# Mutating an antibody against a T9SS sorting domain protein

The target is a T9SS type A sorting domain-containing protein from Ignavibacteria, or possibly one domain of it: MNFRYITDTLLIAQQIFVQGETNIINEVKGSTEIYSYSLSQNYPNPFNSSTTINFSVHKESDVNLSIYNLLGELISTLVNEQKKPGHYEYEFNASDLSSGIYLYSIKAGSFMKIKKMVLLR

The starting binder is an antibody Fv: VH: EVQLVESGGGLVQPGGSLRLSCAASGFKLGVLYIHWVRQAPGKGLEWVASINPTYGATSYADSVKGRFTISADTSKNTAYLQMNSLRAEDTAVYYCARQHVDPNSEDVYPYLGYWGQGTLVTVSS VL: DIQMTQSPSSLSASVGDRVTITCRASQSDEEDELAWYQQKPGKAPKLLIYSASSLASGVPSRFSGSRSGTDFTLTISSLQPEDFATYYCQQGDISQVLTFGQGTKVELK

Computed backbone of the complex, before any changes:
Amino acid sequence: MNFRYITDTLLIAQQIFVQGETNIINEVKGSTEIYSYSLSQNYPNPFNSSTTINFSVHKESDVNLSIYNLLGELISTLVNEQKKPGHYEYEFNASDLSSGIYLYSIKAGSFMKIKKMVLLR
Amino acid sequence: EVQLVESGGGLVQPGGSLRLSCAASGFKLGVLYIHWVRQAPGKGLEWVASINPTYGATSYADSVKGRFTISADTSKNTAYLQMNSLRAEDTAVYYCARQHVDPNSEDVYPYLGYWGQGTLVTVSS
Amino acid sequence: DIQMTQSPSSLSASVGDRVTITCRASQSDEEDELAWYQQKPGKAPKLLIYSASSLASGVPSRFSGSRSGTDFTLTISSLQPEDFATYYCQQGDISQVLTFGQGTKVELK
């Protein structure tokens, strides 16, 4: 049984698995990270072909993370699913897009945020 | 270019209802907020309501809560303000406006960069 | 509930004058963002200043904005004939609840 994730104490315990080692899992459980809702600035920014978007989820939430151009047209949906508490990272590939300003927008439960990114060719 | 055009204003009796429309062109209604702002004759600007057309999130001024409903239909590229139980104090020019996007800022702030021409609502016997 | 108090409510000035308009927020919310708008009779407001001090596109450099604590200032360094108008300050929060000042009318002396 393999658990592979970086979020909270339960997910950290998933990373430690060897021959029925419940004791090791209990030791790792002594450390708990508390996540808040957030949307970070993409990096690199400006970018020329791809960029990385990071966000955090405080409580299990339905998450939508989508990319729009300044005309309001939907370019891509990177996330449209339920997420557990944790920190997440997604790559956006813009190889077929024109230089310009793009918006990325998150809704995670009641948390909403919009940020801007710059594509330079 | 980006345009917002309000319509649906007119004369209505107290206690009546009216629905305003804000037709957008030059962009698609989406994640940028649409606001209604009103101005009574000879008075200042008063914020009324806002909506995120994509997510449907709304906010209202206390003076209109429970009487007004903001909505958006992205397929028609139009926002609406349903005004019920109208009072004389609701007499105003009603503007719709869209959130500004600054090319030099990382964040998108609650500033109103684009405004329609306004539509007059008169509530009088 | 943030209240914006603008002063003066009106002023008379001549072309070439330096004009200063002040807007005070009822609460100091650290880095509160503030905008300034210009409105001429029969027209919609026009965004002049955002983030307290940044000029919107196409706004002449004679307009400037500044902040000291909860006091925000719009300055017109040399008033031009087209600057006779009413000016509004505005704050908003991330939930898109906005508040306007009551306005300052700038009239020809």

Antibody residues carry H: (heavy) or L: (light), and target residues have no prefix. Numbering is sequential along each chain and follows no antibody scheme.

The site combines a loop from L70 to E73 with strands bearing hydrophobic side chains (Y68, L103, M112, I114) and lysines (K107, K113, K115, K116). At the start, CDR-H1 spans the loop and hydrophobic patch, CDR-H2 lies by S105 and M112, and CDR-H3 runs along I114 to K116.

All structures and outcomes here are computed predictions, not laboratory measurements. Each mutant is made from, and compared with, the working design, meaning the best so far.

## H:K28T + H:S105I

What follows from threonine in CDR-H1 and isoleucine in CDR-H3?

The mutant ranks lower and is dropped. Both positions keep their backbone hydrogen bonds, to L71 and K116 respectively, but H:T28 loses the lysine's contact with E73. A long, positive side chain may suit that acidic neighbour better, though neither mutation is isolated.

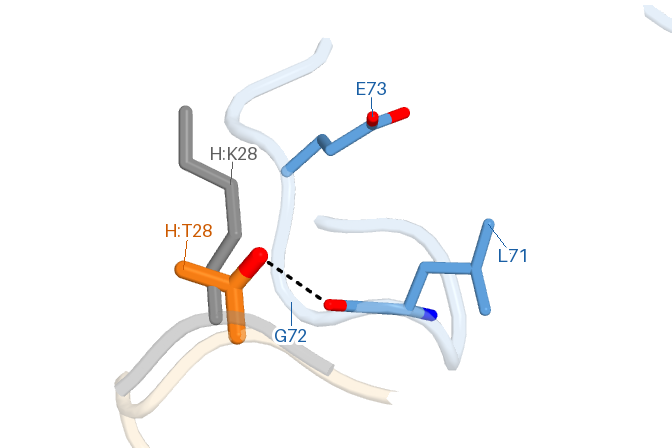
H:K28T beside L71, G72 and E73, with the old side chain gray, the new one orange and the target blue. These views use one predicted model apiece and draw its polar contacts as dashes; only those that persist from model to model count as bonds in the text.

## H:Y33R + H:E106K

How does the design respond to positive charges in CDR-H1 and CDR-H3?

Predicted binding is far weaker, so the starting design stays. H:Y33 only grazed M112, while H:E106 rested against Q41 and paired its backbone with that of K116. The mutant cannot be placed reliably; repulsion from the target's lysines is one plausible cause.

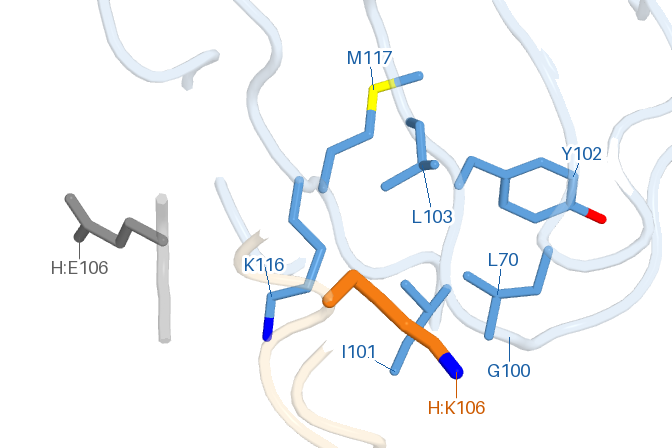
H:E106K laid onto the earlier design's pose, near L70, L103, K116 and M117.

## H:L32Y + H:D102N

What happens when a leucine becomes aromatic and an aspartate becomes neutral?

The ranking is essentially unchanged, and neither mutation is kept. H:Y32 still contacts L103 and now also lies against L70, hydrogen bonding to its backbone. H:N102 keeps the backbone bond to K116.

Elsewhere, H:Y33 meets I114, H:N52 meets M112 and H:Y55 bonds to N64, but H:V31 leaves S105 and I114. Gains and losses may cancel.

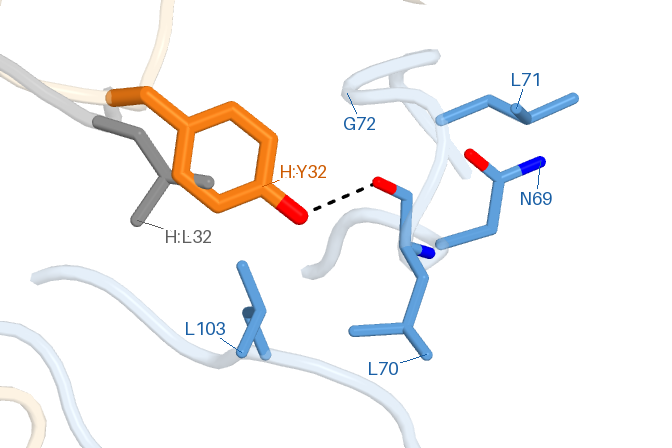
H:L32Y with the N69 to G72 stretch and L103.

## H:P103E + H:S105I

Do glutamate and isoleucine in CDR-H3 make a difference?

Predicted binding stays about level, and the working design is unchanged. Before and after, both positions bond to K116 through backbone hydrogen bonds, which may explain their tolerance of such different side chains.

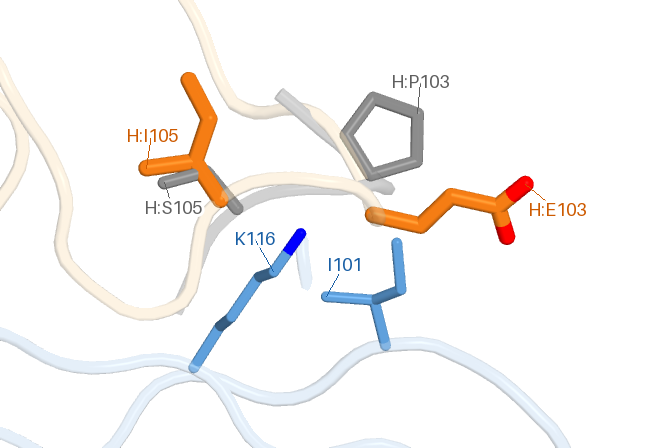
H:P103E + H:S105I with I101 and K116.

## H:L32W + H:Y55V

What comes of enlarging a CDR-H1 residue while shrinking one in CDR-H2?

The pair is predicted to impair binding severely and is discarded. H:L32 touched L103, while H:Y55 hydrogen bonded to S105 and lay against K107 and M112. Valine has neither tyrosine's reach nor its hydroxyl, and tryptophan could crowd L103, but no dependable structure emerges to check either idea.

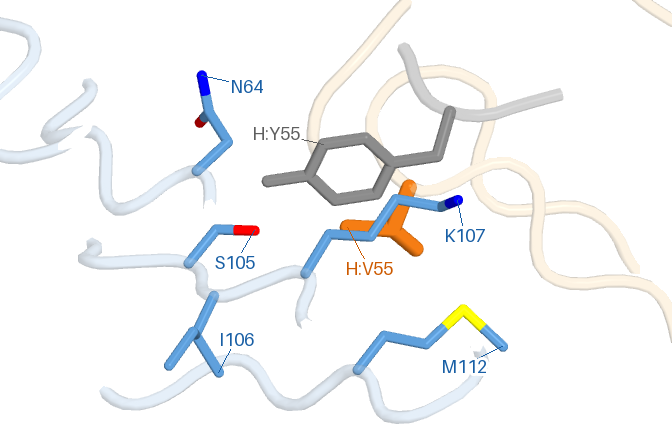
H:Y55V with N64, S105, K107 and M112.

## H:K28V + H:E106L

How do hydrophobic replacements for these charged residues fare?

This mutant ranks far worse and is set aside. The old side chains met the target around E73 and Q41, polar neighbours that probably suit valine and leucine poorly. The modelled complex is too uncertain to show whether the backbone bonds to L71 and K116 survive.

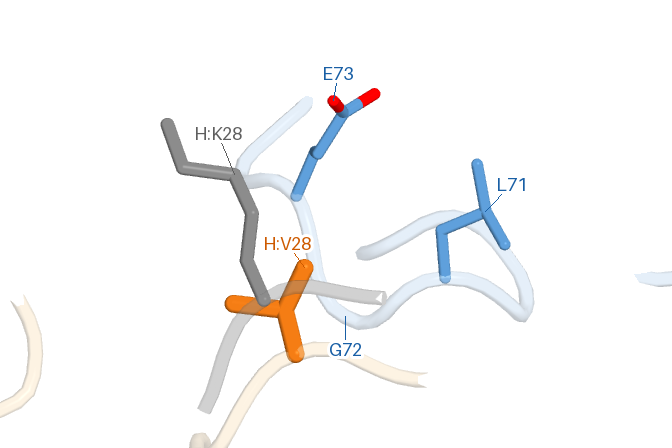
H:K28V beside L71, G72 and E73.

## H:T54S + H:D102P + H:P103E

What if CDR-H2 loses a methyl group while proline and an acidic residue trade places in CDR-H3?

The predicted effect is positive, and all three mutations enter the working design. H:S54, like the threonine, only brushes Y68, and H:P102 and H:E103 preserve the backbone bonds to K116. H:Y33 gains contact with I114, H:Y55 touches and hydrogen bonds to N64, and H:V31 loses S105.

Proline restricts the backbone, so moving it may settle the loop into a more suitable shape. No single mutation can be credited, however.

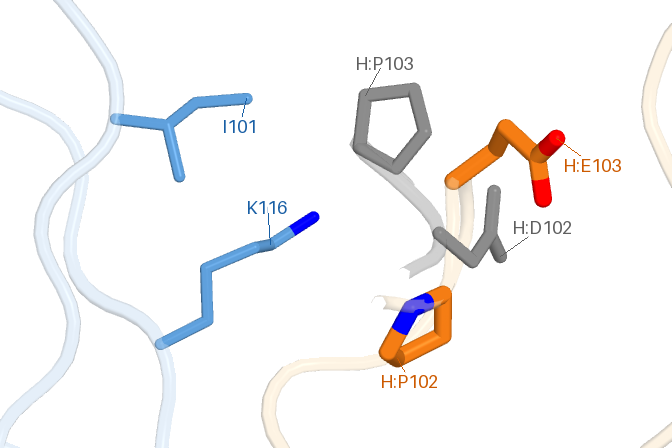
H:D102P + H:P103E with I101 and K116.

## H:Y55F + H:P102L

What is the effect of removing a tyrosine hydroxyl and replacing the new proline with leucine?

The mutant ranks much lower and is not kept. H:F55 lies against N64, K107 and M112 but cannot make tyrosine's hydrogen bonds to N64 and S105. H:L102 retains the backbone bond to K116, H:N52 gains M112, and H:E106 loses a hydrogen bond to N45. The missing hydroxyl is a likely cause, though a looser CDR-H3 could contribute.

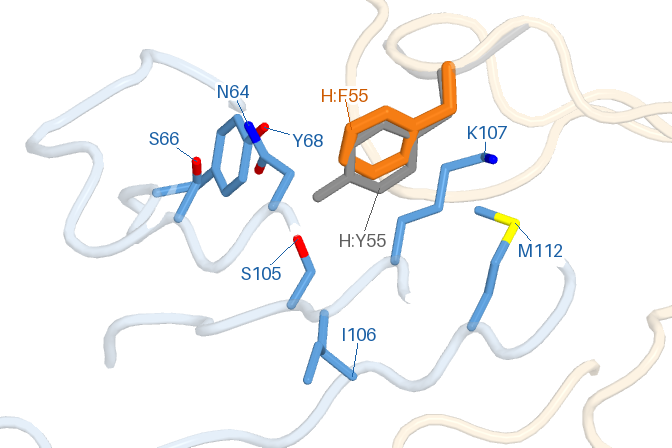
H:Y55F among N64, Y68, S105, K107 and M112.

## H:Y33W + H:A57V

How does extra hydrophobic bulk in CDR-H1 and CDR-H2 play out?

Together these mutations are predicted to improve binding, and both are carried forward. H:W33 rests on M112, whereas the tyrosine met I114, and H:V57 keeps alanine's contact with M112. The larger side chains may enclose the methionine more fully. The gain comes despite lost hydrogen bonds from H:Y55 to N64 and from H:E106 to N45, so neither appears essential.

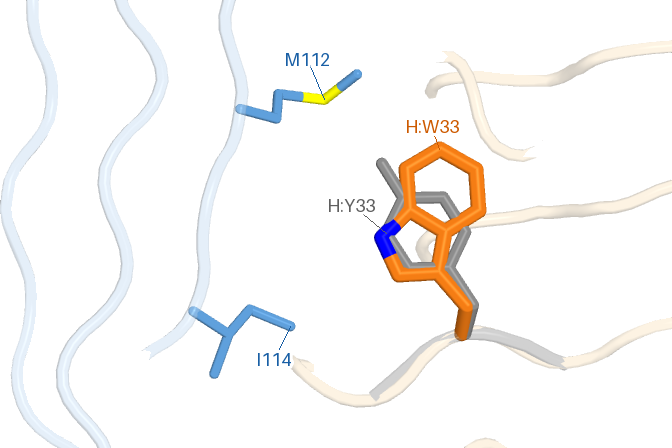
H:Y33W with M112 and I114, the old binder laid onto the new pose.

## H:S105Q + H:D107G

What results from lengthening one CDR-H3 side chain and removing another?

The predicted effect is strongly negative, so the working design stands. H:105 only skims K116 as either serine or glutamine. H:D107, however, formed a salt bridge with K115, whereas glycine hardly reaches I114 or K115. Losing that charge pair, perhaps with added flexibility, is the likelier explanation.

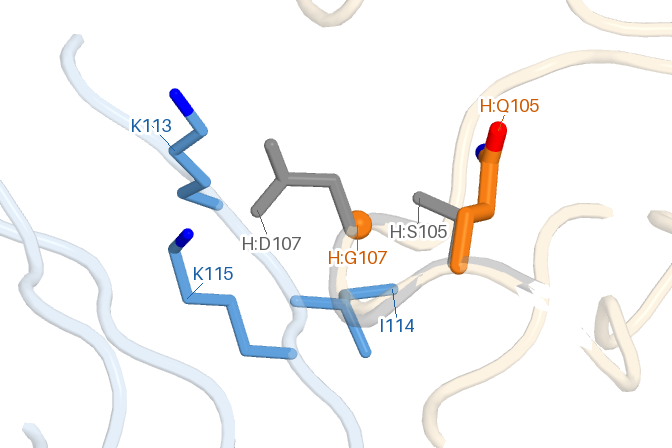
H:S105Q + H:D107G with K113, I114 and K115.

## H:E106N + L:S54Y

Where does a mutant with asparagine in CDR-H3 and tyrosine in CDR-L2 rank?

It ranks higher and becomes the working design. H:N106 keeps the Q41 contact and the backbone pairing with K116, and now also nestles against that lysine. H:Y55 regains its bond to N64, and H:S105 its backbone bond to K116.

A shorter polar side chain may let the loop fit more closely. L:54 makes no consistent target contact in either form, although an indirect contribution remains possible.

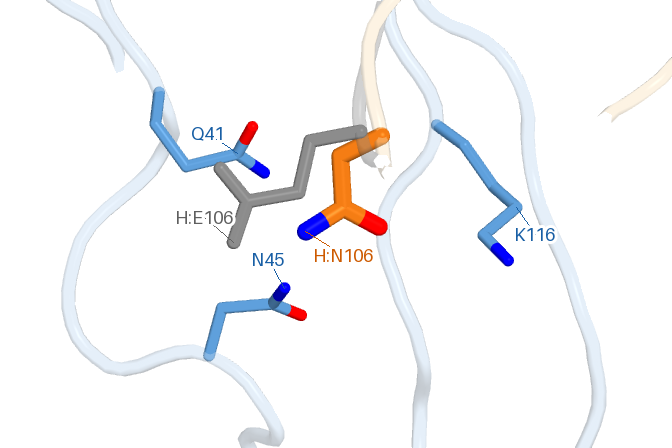
H:E106N with Q41, N45 and K116.

## H:K28T + L:A56Q

How does threonine at H:28 behave when paired with glutamine in CDR-L2?

Predicted binding is weaker, and both mutations are dropped. H:T28 keeps the backbone pairing with L71 and even adds a hydrogen bond to that backbone, but the E73 contact disappears again. H:Y55 also loses its bond to N64, while L:56 has no stable contact before or after. The repeated result suggests that lysine is useful beside E73.

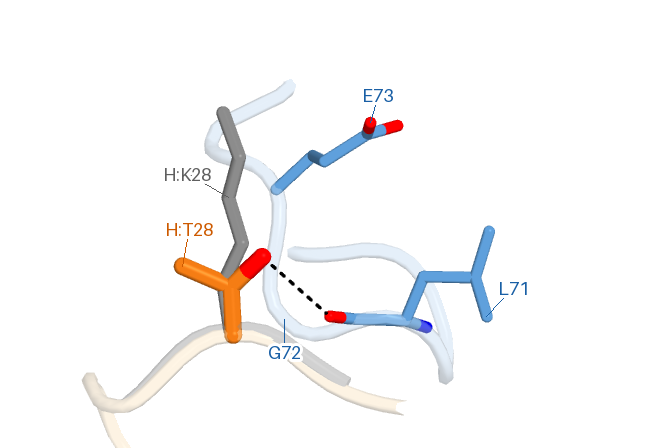
H:K28T with L71, G72 and E73.

## H:F27L + H:S105L

What do leucines at these CDR-H1 and CDR-H3 positions do?

They are predicted to impair binding and are not adopted. H:27 is only marginally in touch with L71 either way, and H:L105 keeps the backbone bond to K116. The bond from H:Y55 to N64 is lost, but an earlier mutant improved without it, so the contacts leave this result unexplained.

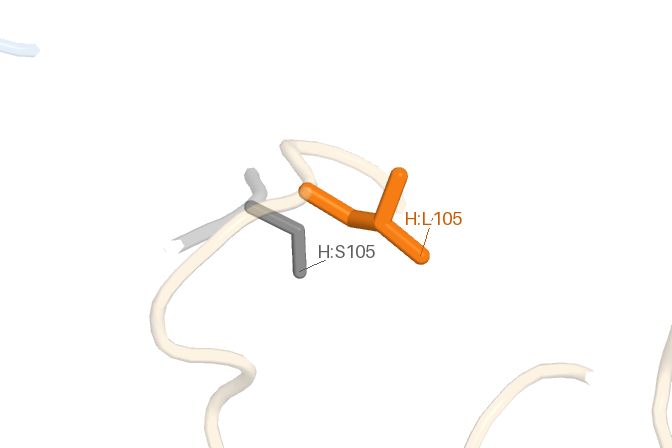
H:S105L, with no target residue close enough to draw.

## H:L32P + H:S54G + H:N106R

What happens with proline, glycine and arginine spread across the heavy-chain CDRs?

The mutant ranks far lower and is discarded, with no trustworthy placement on the target. Previously, H:L32 touched L103, H:S54 grazed Y68, and H:N106 fitted against Q41 and K116. Proline may distort CDR-H1, and arginine would bring bulk and positive charge close to K116.

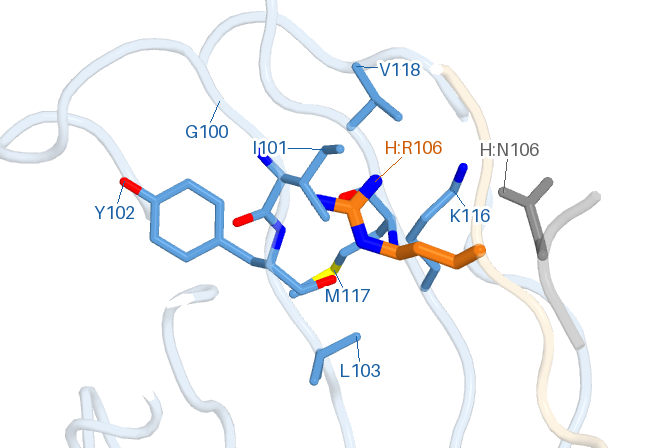
H:N106R laid onto the earlier design's pose, near L103, K116, M117 and V118.

## H:G26W + H:N106H + H:D107W

How does the design respond when three small residues acquire rings?

Predicted binding is much weaker, and none is retained. H:G26 was barely in contact with L71, but H:N106 engaged Q41 and K116, and H:D107 paired with K115. Tryptophan cannot form that salt bridge, and adjacent rings may crowd the strand. The new complex is too uncertain for its contacts to be read.

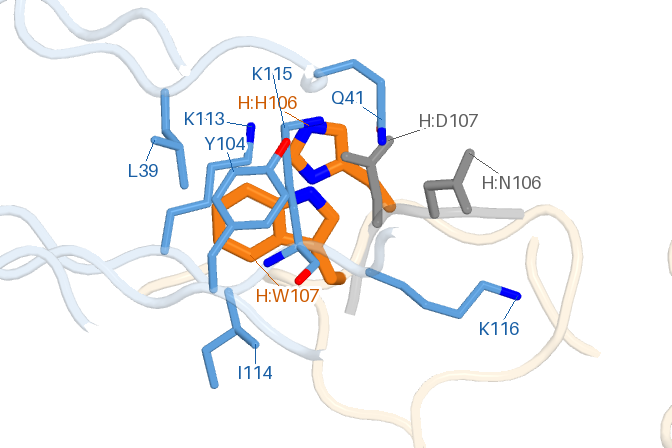
H:N106H + H:D107W laid onto the earlier design's pose, near Q41 and K113 to K116.

## H:Y55F + H:P102Y + H:D107E

What follows from phenylalanine in CDR-H2, with tyrosine and a longer acid in CDR-H3?

This combination ranks far worse and is set aside. H:E107 forms salt bridges to K113 as well as K115, but H:F55 loses the hydrogen bonds to N64 and S105, and H:Y102 loses the backbone bond to K116. H:N106 no longer presses against K116, and the backbone pairing of H:V108 with I114 breaks.

Meanwhile, H:N52 gains M112 and L:I94 shifts from F111 to K113. The added charge pairing apparently cannot offset the missing hydroxyl and the disturbed fit along the strand.

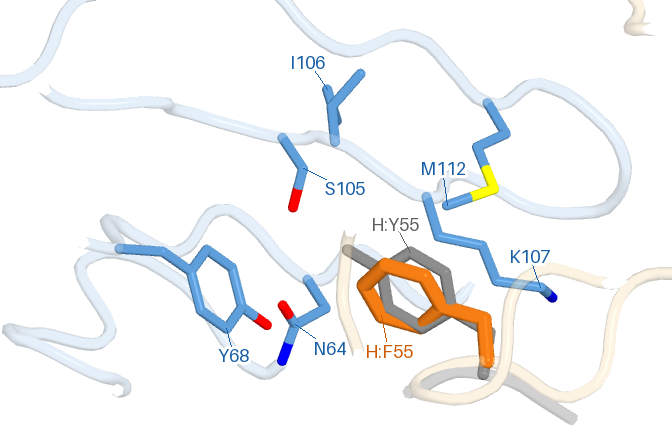
H:Y55F with N64, Y68, S105, K107 and M112.

## H:V31I + H:Y55I

What is the effect of isoleucine in both CDR-H1 and CDR-H2?

The predicted effect is sharply negative, and the working design stays. H:I31 adds L103 and S105 to valine's contacts with Y68 and I114. H:I55 touches K107 and M112 but gives up contact with N64 and I106, along with the hydrogen bonds to N64 and S105. Every mutant lacking H:Y55 ranks far lower, which implicates the tyrosine even though it is never changed alone.

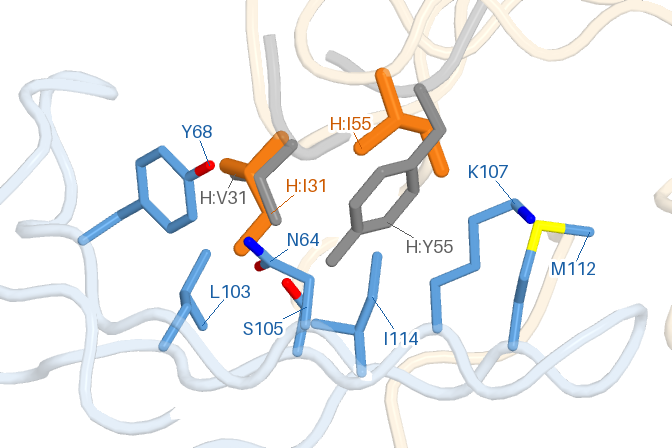
H:V31I + H:Y55I with N64, Y68, L103, S105, K107, M112 and I114.

## The final design

The best design carries H:Y33W + H:T54S + H:A57V + H:D102P + H:P103E + H:E106N + L:S54Y. It ranks far better than the start, and its interface is predicted with confidence.

Its sequence is: VH: EVQLVESGGGLVQPGGSLRLSCAASGFKLGVLWIHWVRQAPGKGLEWVASINPSYGVTSYADSVKGRFTISADTSKNTAYLQMNSLRAEDTAVYYCARQHVPENSNDVYPYLGYWGQGTLVTVSS VL: DIQMTQSPSSLSASVGDRVTITCRASQSDEEDELAWYQQKPGKAPKLLIYSASYLASGVPSRFSGSRSGTDFTLTISSLQPEDFATYYCQQGDISQVLTFGQGTKVELK

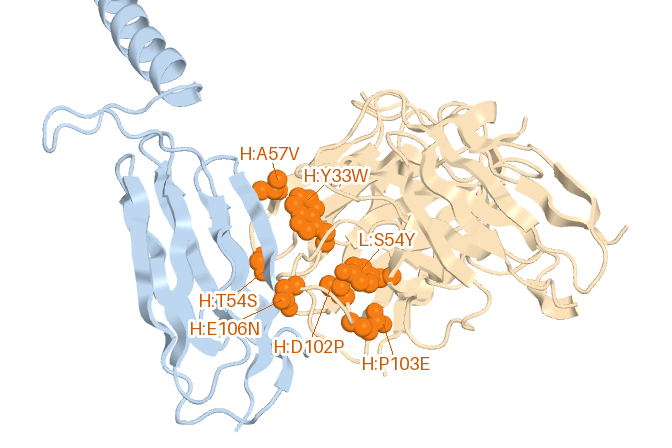
The whole final complex, with the target pale blue, the binder pale orange and side chains that differ from the start as orange spheres.

## What this target wants from a binder

The predictions favor an interface carried by the heavy chain, with the light chain contributing L:I94 against F111. Because mutations come in groups, preferences at single positions are inferences.

On the hydrophobic patch, they favor nonpolar cover: H:V31 on Y68 and I114, H:L32 and H:V101 on L103, and H:W33 and H:V57 around M112. Beside it, they favor tyrosine at H:55, whose hydroxyl reaches S105, and lysine at H:28 next to E73.

Along I114 to K116, they favor a CDR-H3 that keeps its backbone hydrogen bonds. That means proline at H:102 followed by glutamate, a compact polar asparagine at H:106, aspartate at H:107 facing K115, and valine at H:108 against I114.

The predictions argue against replacing H:Y55, shortening H:K28, removing the acid at H:107, or placing positive, bulky or hydrophobic residues at H:106. Proline and tryptophan at H:32 are also suspect. Added contacts do not reliably bring stronger predicted binding, especially when the tyrosine's hydrogen bonding or the backbone pairing is lost in exchange.